Biochemist: How does a small protein grip a surface where greasy side chains lie among charged ones? It has to cover the former without stranding the latter away from water. That is the problem at this site on glyoxalase domain-containing protein 5, from Artiodactyla.

The target sequence, possibly a single domain, is: TLCHLHSRLPARMWSWTLEKQSWRDNSRTPSLCLIHRLDHIVMTVKRLKDTTMFYSKILGMEVMTSEGDQKALCFGDQKFNLHEMGKEYEPKATHLVPGSLDICLITKMHWEEMVQCLKACDIIEEGPVPRTGAKEPIMSIYLRDPDGNLIEGSNYISS

The starting design, a 64-residue minibinder, is: QDEKIFYRLLRLAISLRKELEEAEASSSGGDSDDKSLAKYLKKILKKVSKQLMKFLFKSQKKSQ

Predicted starting complex, target first:
């Protein structure tokens, strides 16, 4: 199934190039488009002050304010954009329900220290327990934010 | 170690108390969001303060 790479390379060289690409498993799942990574999500919240207090003071995220007084919670190379219920701006999700998220966040903090601090705040709902992560196995604790979103706080077991 | 956890909790408690004072000042002006925040802060602060007192009592007993 020699595609239309022929126009730019000698026939012998592009068949070599196609052979190397076919060795990679990515060619086995055809798709219209390709996504690289998650950049951000939007979180609908009951009260911005409760959410920003929780995520900044408990989980160490940075609060950023952008145009139109929109707030975001920044961590690593990612963020949560915050929309207060009743003040949503278009475009928006079809079903805006505070407390509807179940997300996993990776920490690099010393694990035992993190677990003990979160226990002191009496916000741990479950754990520590081992789980399967997207990259590698993780150890997880589960907690709730002010709106009841389920937050899985995890570190890599092998790290 | 217990010392690192104690200081993290202490820093948190100081920060939460400052936020609580600000929220209580604003809620006297009738802001219902600041009233809700104050209740939430009091809940967390109570638990953190209880844990801090446990550390202090433990430290006090060792010095005797």
């Amino acid at each position: 199934t020699l595609c239309h790479l022929h126009s730019r390379l000698p026939a012998r060289m592009w068949s070599w190039t196609l052979e190397k690409q076919s060795w990679r498993d990515n060619s086995r799942t055809p798709s219209l488009c390709l996504i690289h990574r998650l950049d951000h999500i939007v979180m609908t919240v009951k009260r911005l002050k409760d959410t920003t207090m929780f995520y900044s003071k408990i989980l160490g995220m940075e609060v950023m304010t952008s145009e139109g007084d929109q707030k975001a919670l920044c961590f690593g190379d990612q963020k949560f954009n915050l929309h207060e219920m009743g003040k949503e701006y278009e475009p928006k999700a079809t079903h805006l329900v505070p407390g509807s998220l179940d997300i996993c966040l990776i920490t690099k903090m010393h694990w035992e220290e993190m677990v003990q601090c979160l226990k002191a705040c009496d916000i741990i709902e479950e754990g520590p327990v081992p789980r399967t992560g997207a990259k590698e196995p993780i150890m997880s604790i589960y907690l709730r934010d002010p709106d009841g979103n389920l937050i899985e706080g995890s570190n890599y077991i092998s790290s | 170690q217990d010392e690192k956890i104690f200081y993290r909790l202490l820093r948190l408690a100081i920060s939460l108390r400052k936020e609580l004072e600000e929220a209580e000042a604003s809620s006297s002006g009738g802001d219902s969001d600041d009233k809700s925040l104050a209740k939430y802060l009091k809940k967390i602060l109570k638990k953190v303060s209880k844990q801090l007192m446990k550390f202090l009592f433990k430290s006090q007993k060792k010095s005797q």

Structural biologist: All the structures and binding outcomes here are computed, not measured. The binder lays two helices against a mostly helical patch. Each round mutates the working design, meaning the best so far. Residues belong to the binder unless we assign them to the target.

Biochemist: Round one is R8Y with Q51L. On helix 1, R8 lies against target M109, E113 and C117, forming a salt bridge with the glutamate. On helix 2, Q51 touches target A120. Does the pair reduce binding?

Structural biologist: Yes, predicted binding falls sharply, and the variant has no reliable placement on the target. Tyrosine cannot replace arginine's charge, and leucine removes a polar amide, so either could be responsible.

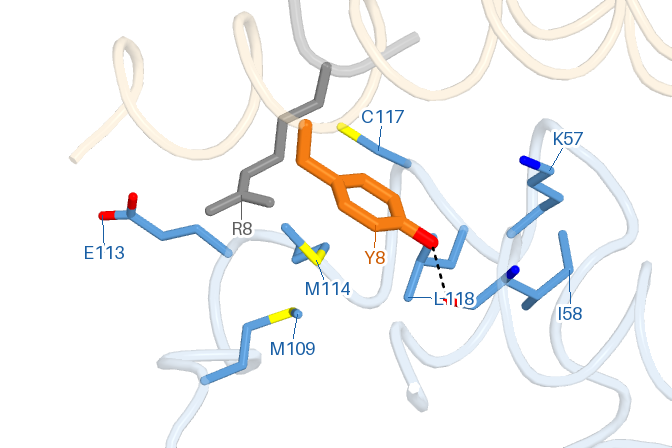
R8Y, with the old side chain gray, the new one orange, and target residues including M109, E113 and C117 blue. The close-ups each come from a single predicted structure, whose polar contacts are dashed; the description keeps to bonds found in a majority of the models.

Biochemist: Round two combines R8H, D33Y and Y40M. R8 has that salt bridge. On helix 2, D33 touches target R47 near the like charge of target E84, and Y40 covers target M53 and P146. Is affinity expected to increase?

Structural biologist: No; a decrease is expected, and the new contacts are uncertain. Histidine is shorter than arginine and mostly neutral, so losing the bridge may outweigh any relief of repulsion at position 33.

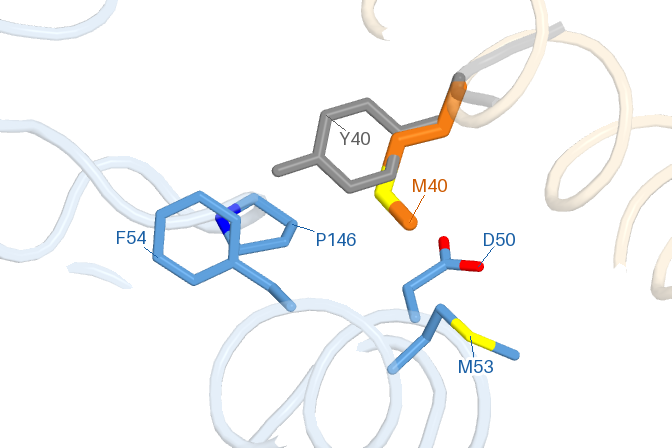
Y40M beside target D50, M53, F54 and P146.

Biochemist: Round three brings S15D, D34E and K47V. S15, on helix 1, hydrogen-bonds to target K57. On helix 2, D34 pairs with target K49, and K47 with target D122. Would swapping to this variant improve our hit?

Structural biologist: No, it's a large predicted setback, with no trustworthy bound structure. Valine gives up lysine's salt bridge, and the new acids may fit poorly despite having lysines nearby. Their effects can't be separated.

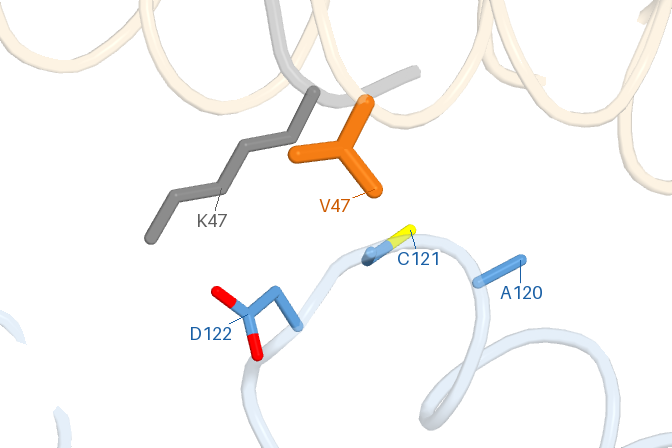
K47V near target A120, C121 and D122.

Biochemist: Round four has L16G, L37Q and Y40L. L16, on helix 1, grazes target M53. L37, on helix 2, rests against target K49, D50 and M53, and Y40 against target M53 and P146. Rate that modification.

Structural biologist: Very harmful, most likely; the prediction settles on no binding mode. Glycine may loosen the helix, while glutamine puts a polar group beside the methionine. No single mutation can be blamed.

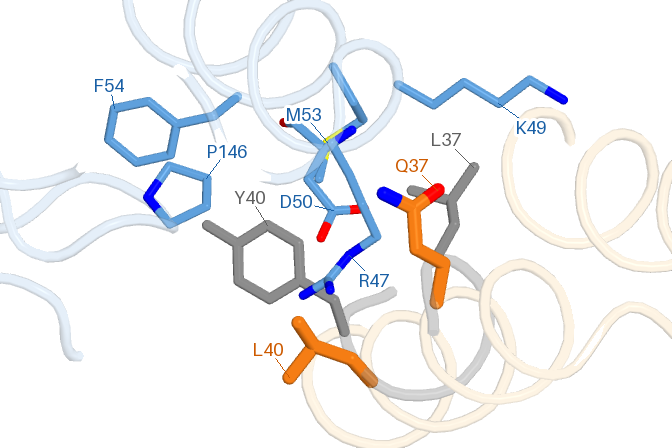
Y40L and L37Q overlaid on the earlier design's pose, near target K49, D50, M53 and P146.

Biochemist: Round five pairs K4R with Q51E. K4, early in helix 1, only brushes target E113, and Q51 meets target A120. Assess whether this damages binding.

Structural biologist: It does; predicted binding suffers, and the interface is unresolved. K4R preserves charge, whereas Q51E adds a carboxylate beside an alanine that cannot compensate it, which may be the cost.

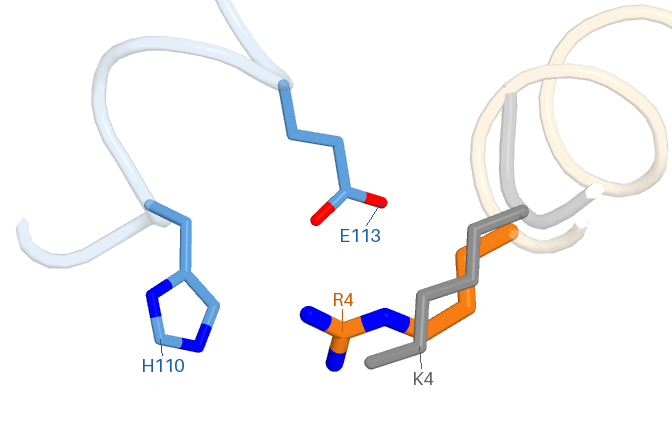
K4R with target H110 and E113.

Biochemist: Round six takes K4R with Q51L, at those same positions beside target E113 and A120. Does that reduce binding?

Structural biologist: Yes, the computed loss is large, with no dependable contacts to inspect. Only position 51 differs from round five, so leucine appears less suitable there than glutamate. Perhaps this spot stays partly wet and prefers a polar tip.

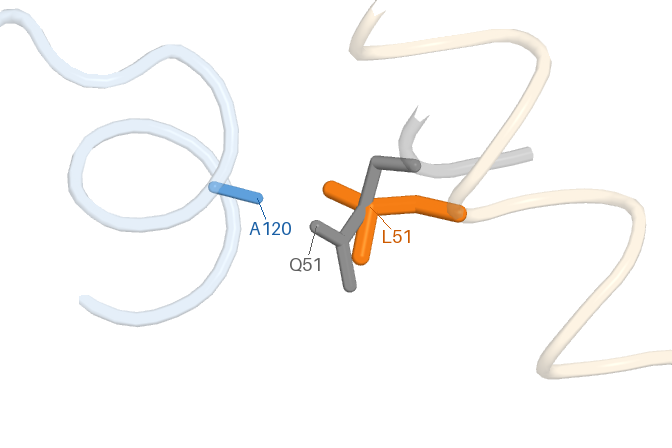
Q51L next to target A120.

Biochemist: Round seven is L9Q, S15D and L41Y. L9, on helix 1, touches target A120, S15 bonds to target K57, and L41, on helix 2, meets target M53. Would this be a better hit than the working design?

Structural biologist: No, the prediction is a severe setback, and it leaves the binder's placement in doubt. Plausibly, glutamine weakens a nonpolar contact and tyrosine crowds the methionine. S15D again accompanies a loss, though never alone.

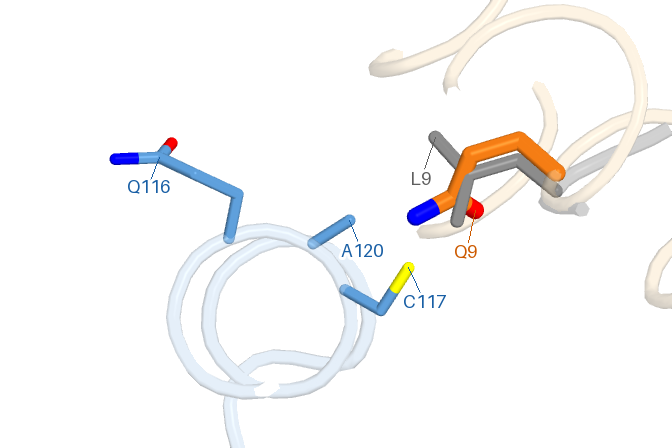
L9Q superposed on the earlier design's pose, with target Q116, C117 and A120.

Biochemist: Round eight makes S15Y, E19K and D31E. S15 and its helix 1 neighbor E19 engage target K57, by hydrogen bond and salt bridge respectively. D31, in the loop, skims target K49. How do you rate these?

Structural biologist: Strongly harmful, by prediction. No clear complex emerges, but E19K would turn attraction to the target lysine into repulsion, and tyrosine probably cannot put its hydroxyl where serine does.

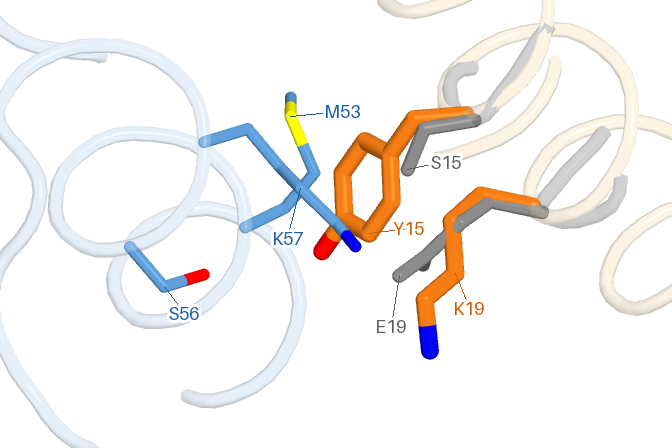
S15Y and E19K laid over the earlier design's pose, beside target M53, S56 and K57.

Biochemist: Round nine tries L12V, D33K and V48M. L12, on helix 1, nestles against target K57 and I58, and D33 against target R47. V48, on helix 2, hardly reaches target A120 and C121. Is binding damaged?

Structural biologist: It is; modelled binding weakens, and the new side chains can't be located reliably. Valine has less reach than leucine and suits helices less well. K33 might also trade repulsion from target E84 for repulsion from target R47.

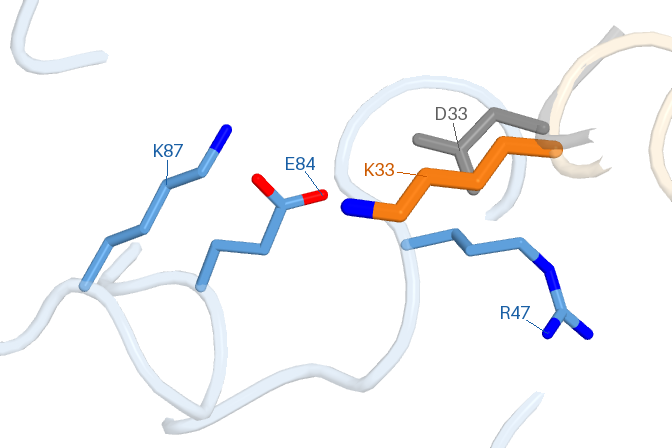
D33K mapped onto the earlier design's pose, among target R47, E84 and K87.

Biochemist: Round ten is E19W with Y40W. E19 pairs with target K57, and Y40 lies over target M53 and P146. Should we expect higher affinity?

Structural biologist: No; a steep decrease is expected, without a convincing bound arrangement. The salt bridge at position 19 becomes impossible, and the indole rings may be too bulky. The starting sequence remains the working design.

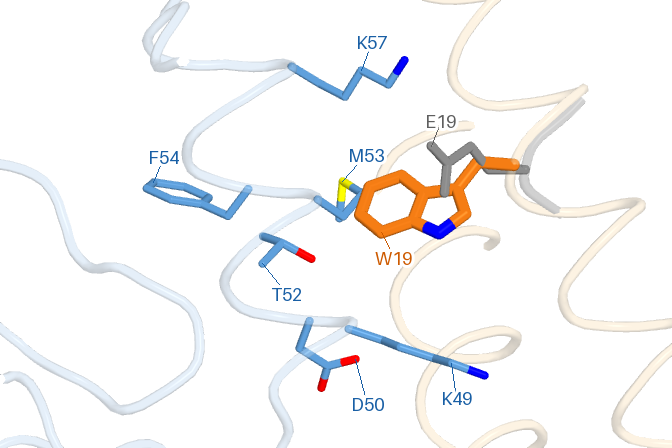
E19W overlaid on the earlier design's pose, near target D50, M53 and K57.

Biochemist: Round eleven is S36H with Y40L. S36 touches target R47, and Y40, a turn along helix 2, touches target M53 and P146. Does this reduce binding?

Structural biologist: No, it greatly increases predicted binding, and this becomes the working design. H36 still meets target R47. L40 keeps the tyrosine's partners and adds target D50, while E19 shifts its packing from target K57 to target M53 but retains its salt bridge. A compact, branched leucine may let the helix seat better. Still, S36H could share the credit, and round four shows that Y40L guarantees nothing.

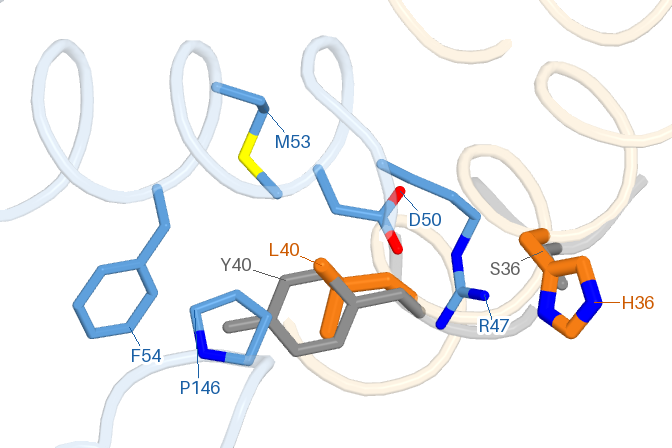
Y40L and S36H with target R47, D50, M53 and P146.

Biochemist: Round twelve adds K4R, L41I and K47S. In this working design, K4 rests on target E113, L41 touches target M53, and K47 forms a salt bridge with target D122. Is affinity expected to rise?

Structural biologist: Yes, an increase is expected, and all three are carried forward. R4 forms a salt bridge with target E113, and I41 stays on target M53. S47 gives up the ion pair but hydrogen-bonds to the backbone of target A120 and touches target C121, which I44 and V48 now also pack against. Shortening residue 47 may let helix 2 approach more closely. K4R also appears in two losing variants, so its own contribution is unclear.

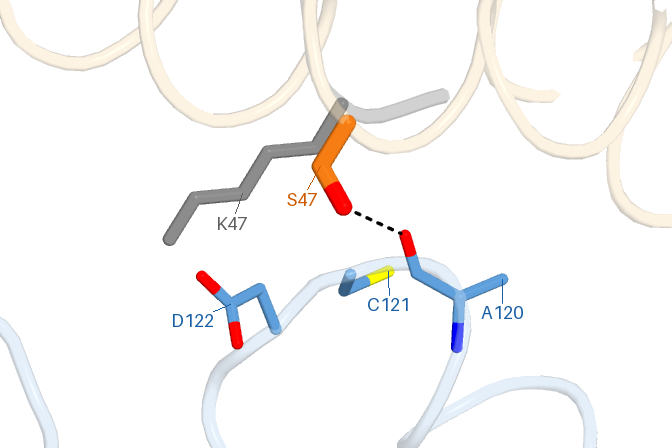
K47S beside target A120, C121 and D122.

Biochemist: Round thirteen is I5K with L37N. I5, on helix 1, contacts target E113 and Q116, and L37 contacts target K49 and M53. Would that swap improve our hit?

Structural biologist: No, it's a major setback in the prediction, and the docking becomes uncertain. Both mutations replace hydrophobic side chains with polar ones. Any attraction between K5 and target E113 apparently fails to make up for that.

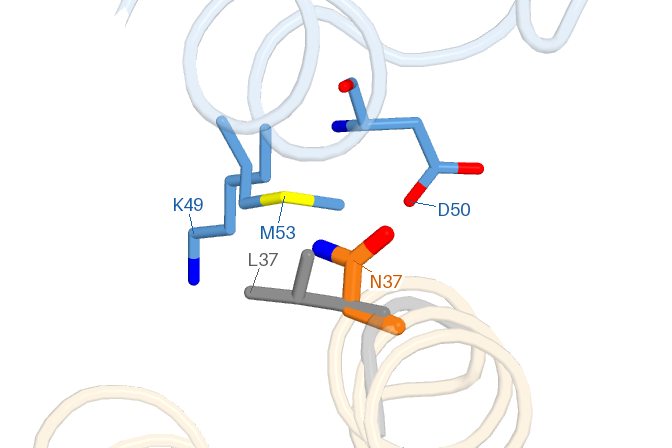
L37N superposed on the earlier design's pose, with target K49, D50 and M53.

Biochemist: Round fourteen combines E19L, L37E and I41E. All three existing residues touch target M53, while E19 also pairs with target K57 and L37 leans on target K49. Rate the combination.

Structural biologist: Very harmful, most likely, with no credible complex predicted. Burying carboxylates against methionine should be costly, and E19L removes a salt bridge. Every polar replacement of L37 has accompanied a large loss, always alongside other mutations.

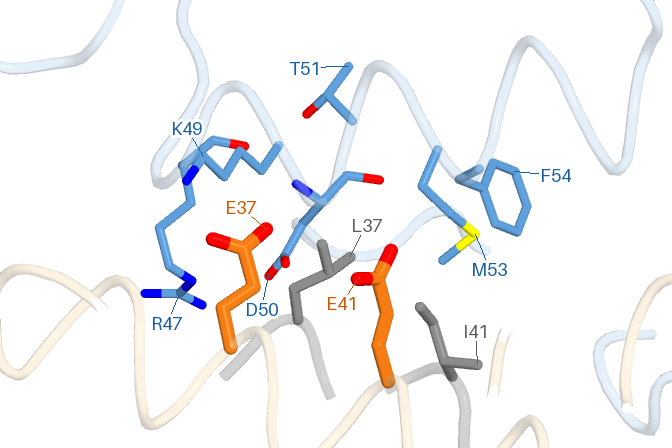
L37E and I41E laid over the earlier design's pose, near target K49, D50, M53 and F54.

Biochemist: Round fifteen has Q1S, R17Q and S59I. Q1, at the chain's tip, grazes target E113. R17 on helix 1 and S59 on helix 2 make no lasting target contact. Assess whether binding is damaged.

Structural biologist: It isn't; predicted binding is stable. The S1 backbone hydrogen-bonds to target E113, while Q17 and I59 stay unengaged. L16 gains packing against target M53, and S47 loses it against target C121. These shifts may cancel, and the working design stands.

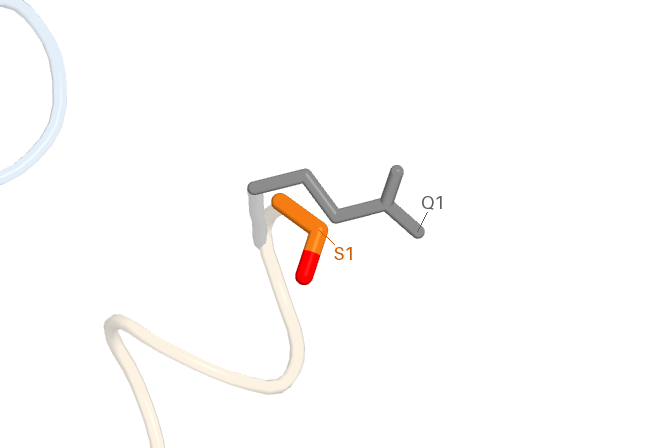
Q1S, with no target residue near enough to draw.

Biochemist: Round sixteen makes L10Q and E22D on helix 1, with K35R on helix 2. None of the original residues touches the target consistently. Does this reduce binding?

Structural biologist: No, computed binding holds. The replacements find no steady partners either, which probably explains the indifference. They are not kept.

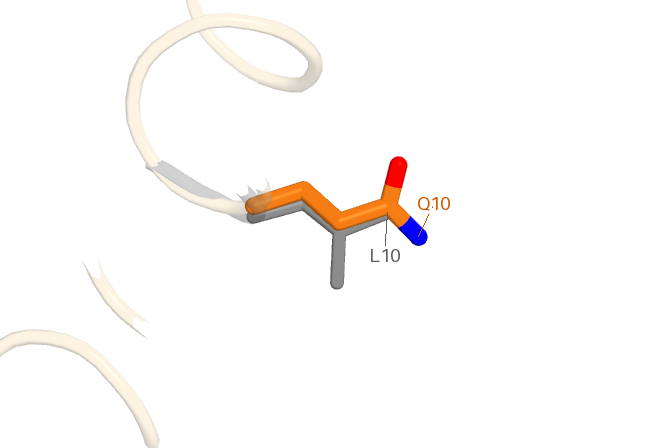
L10Q, with no target residue within drawing distance.

Biochemist: Round seventeen pairs Q1S with S27A. Q1 brushes target E113, and S27, late in helix 1, has no persistent partner. Is greater affinity expected?

Structural biologist: No; essentially no change is expected, so the working design stays. A27 remains unengaged, and S1 only skims target E113, suggesting that its hydrogen bond in round fifteen is marginal.

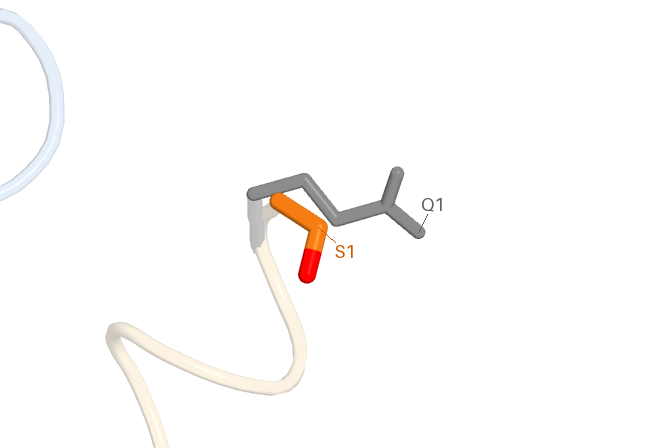
Q1S in close-up, without any nearby target residue to show.

Biochemist: Which design comes out best, and what does this target want?

Structural biologist: The round twelve design, carrying K4R, S36H, Y40L, L41I and K47S. It is predicted to bind far better than the start, and its interface is modelled with confidence.

Its sequence is: QDERIFYRLLRLAISLRKELEEAEASSSGGDSDDKHLAKLIKKILKSVSKQLMKFLFKSQKKSQ

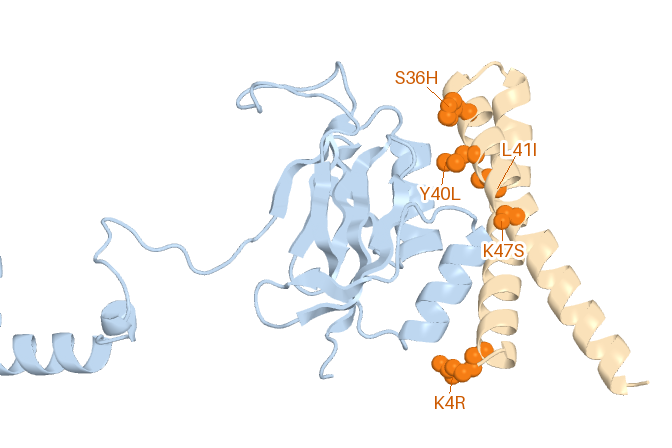
The whole final complex, with the target pale blue, the binder pale orange, and side chains that differ from the start as orange spheres.

Structural biologist: The predictions favor a core of medium-sized aliphatic side chains. L37, L40 and I41 gather around target M53, L12 meets target K57 and I58, and I5, L9, I44 and V48 cover the target helix running through E113, Q116, A120 and C121.

Around that core, they favor matched charges: R4 and R8 for target E113, E19 for target K57, and D31 and D34 for target K49. Small hydrogen-bonding side chains suit positions 15 and 47, with histidine at 36 beside target R47 and glutamine at 51 beside target A120. An ion pair can be expendable, as at position 47, when packing and a backbone hydrogen bond take its place.

The predictions disfavor variants that put polar groups into the core, remove or reverse the charge at 8 or 19, crowd target M53 and K57 with large rings, or place leucine at 51. Positions 1, 10, 17, 22, 27, 35 and 59 tolerate the substitutions tried. Because the mutations come in groups, each single-position preference remains an inference.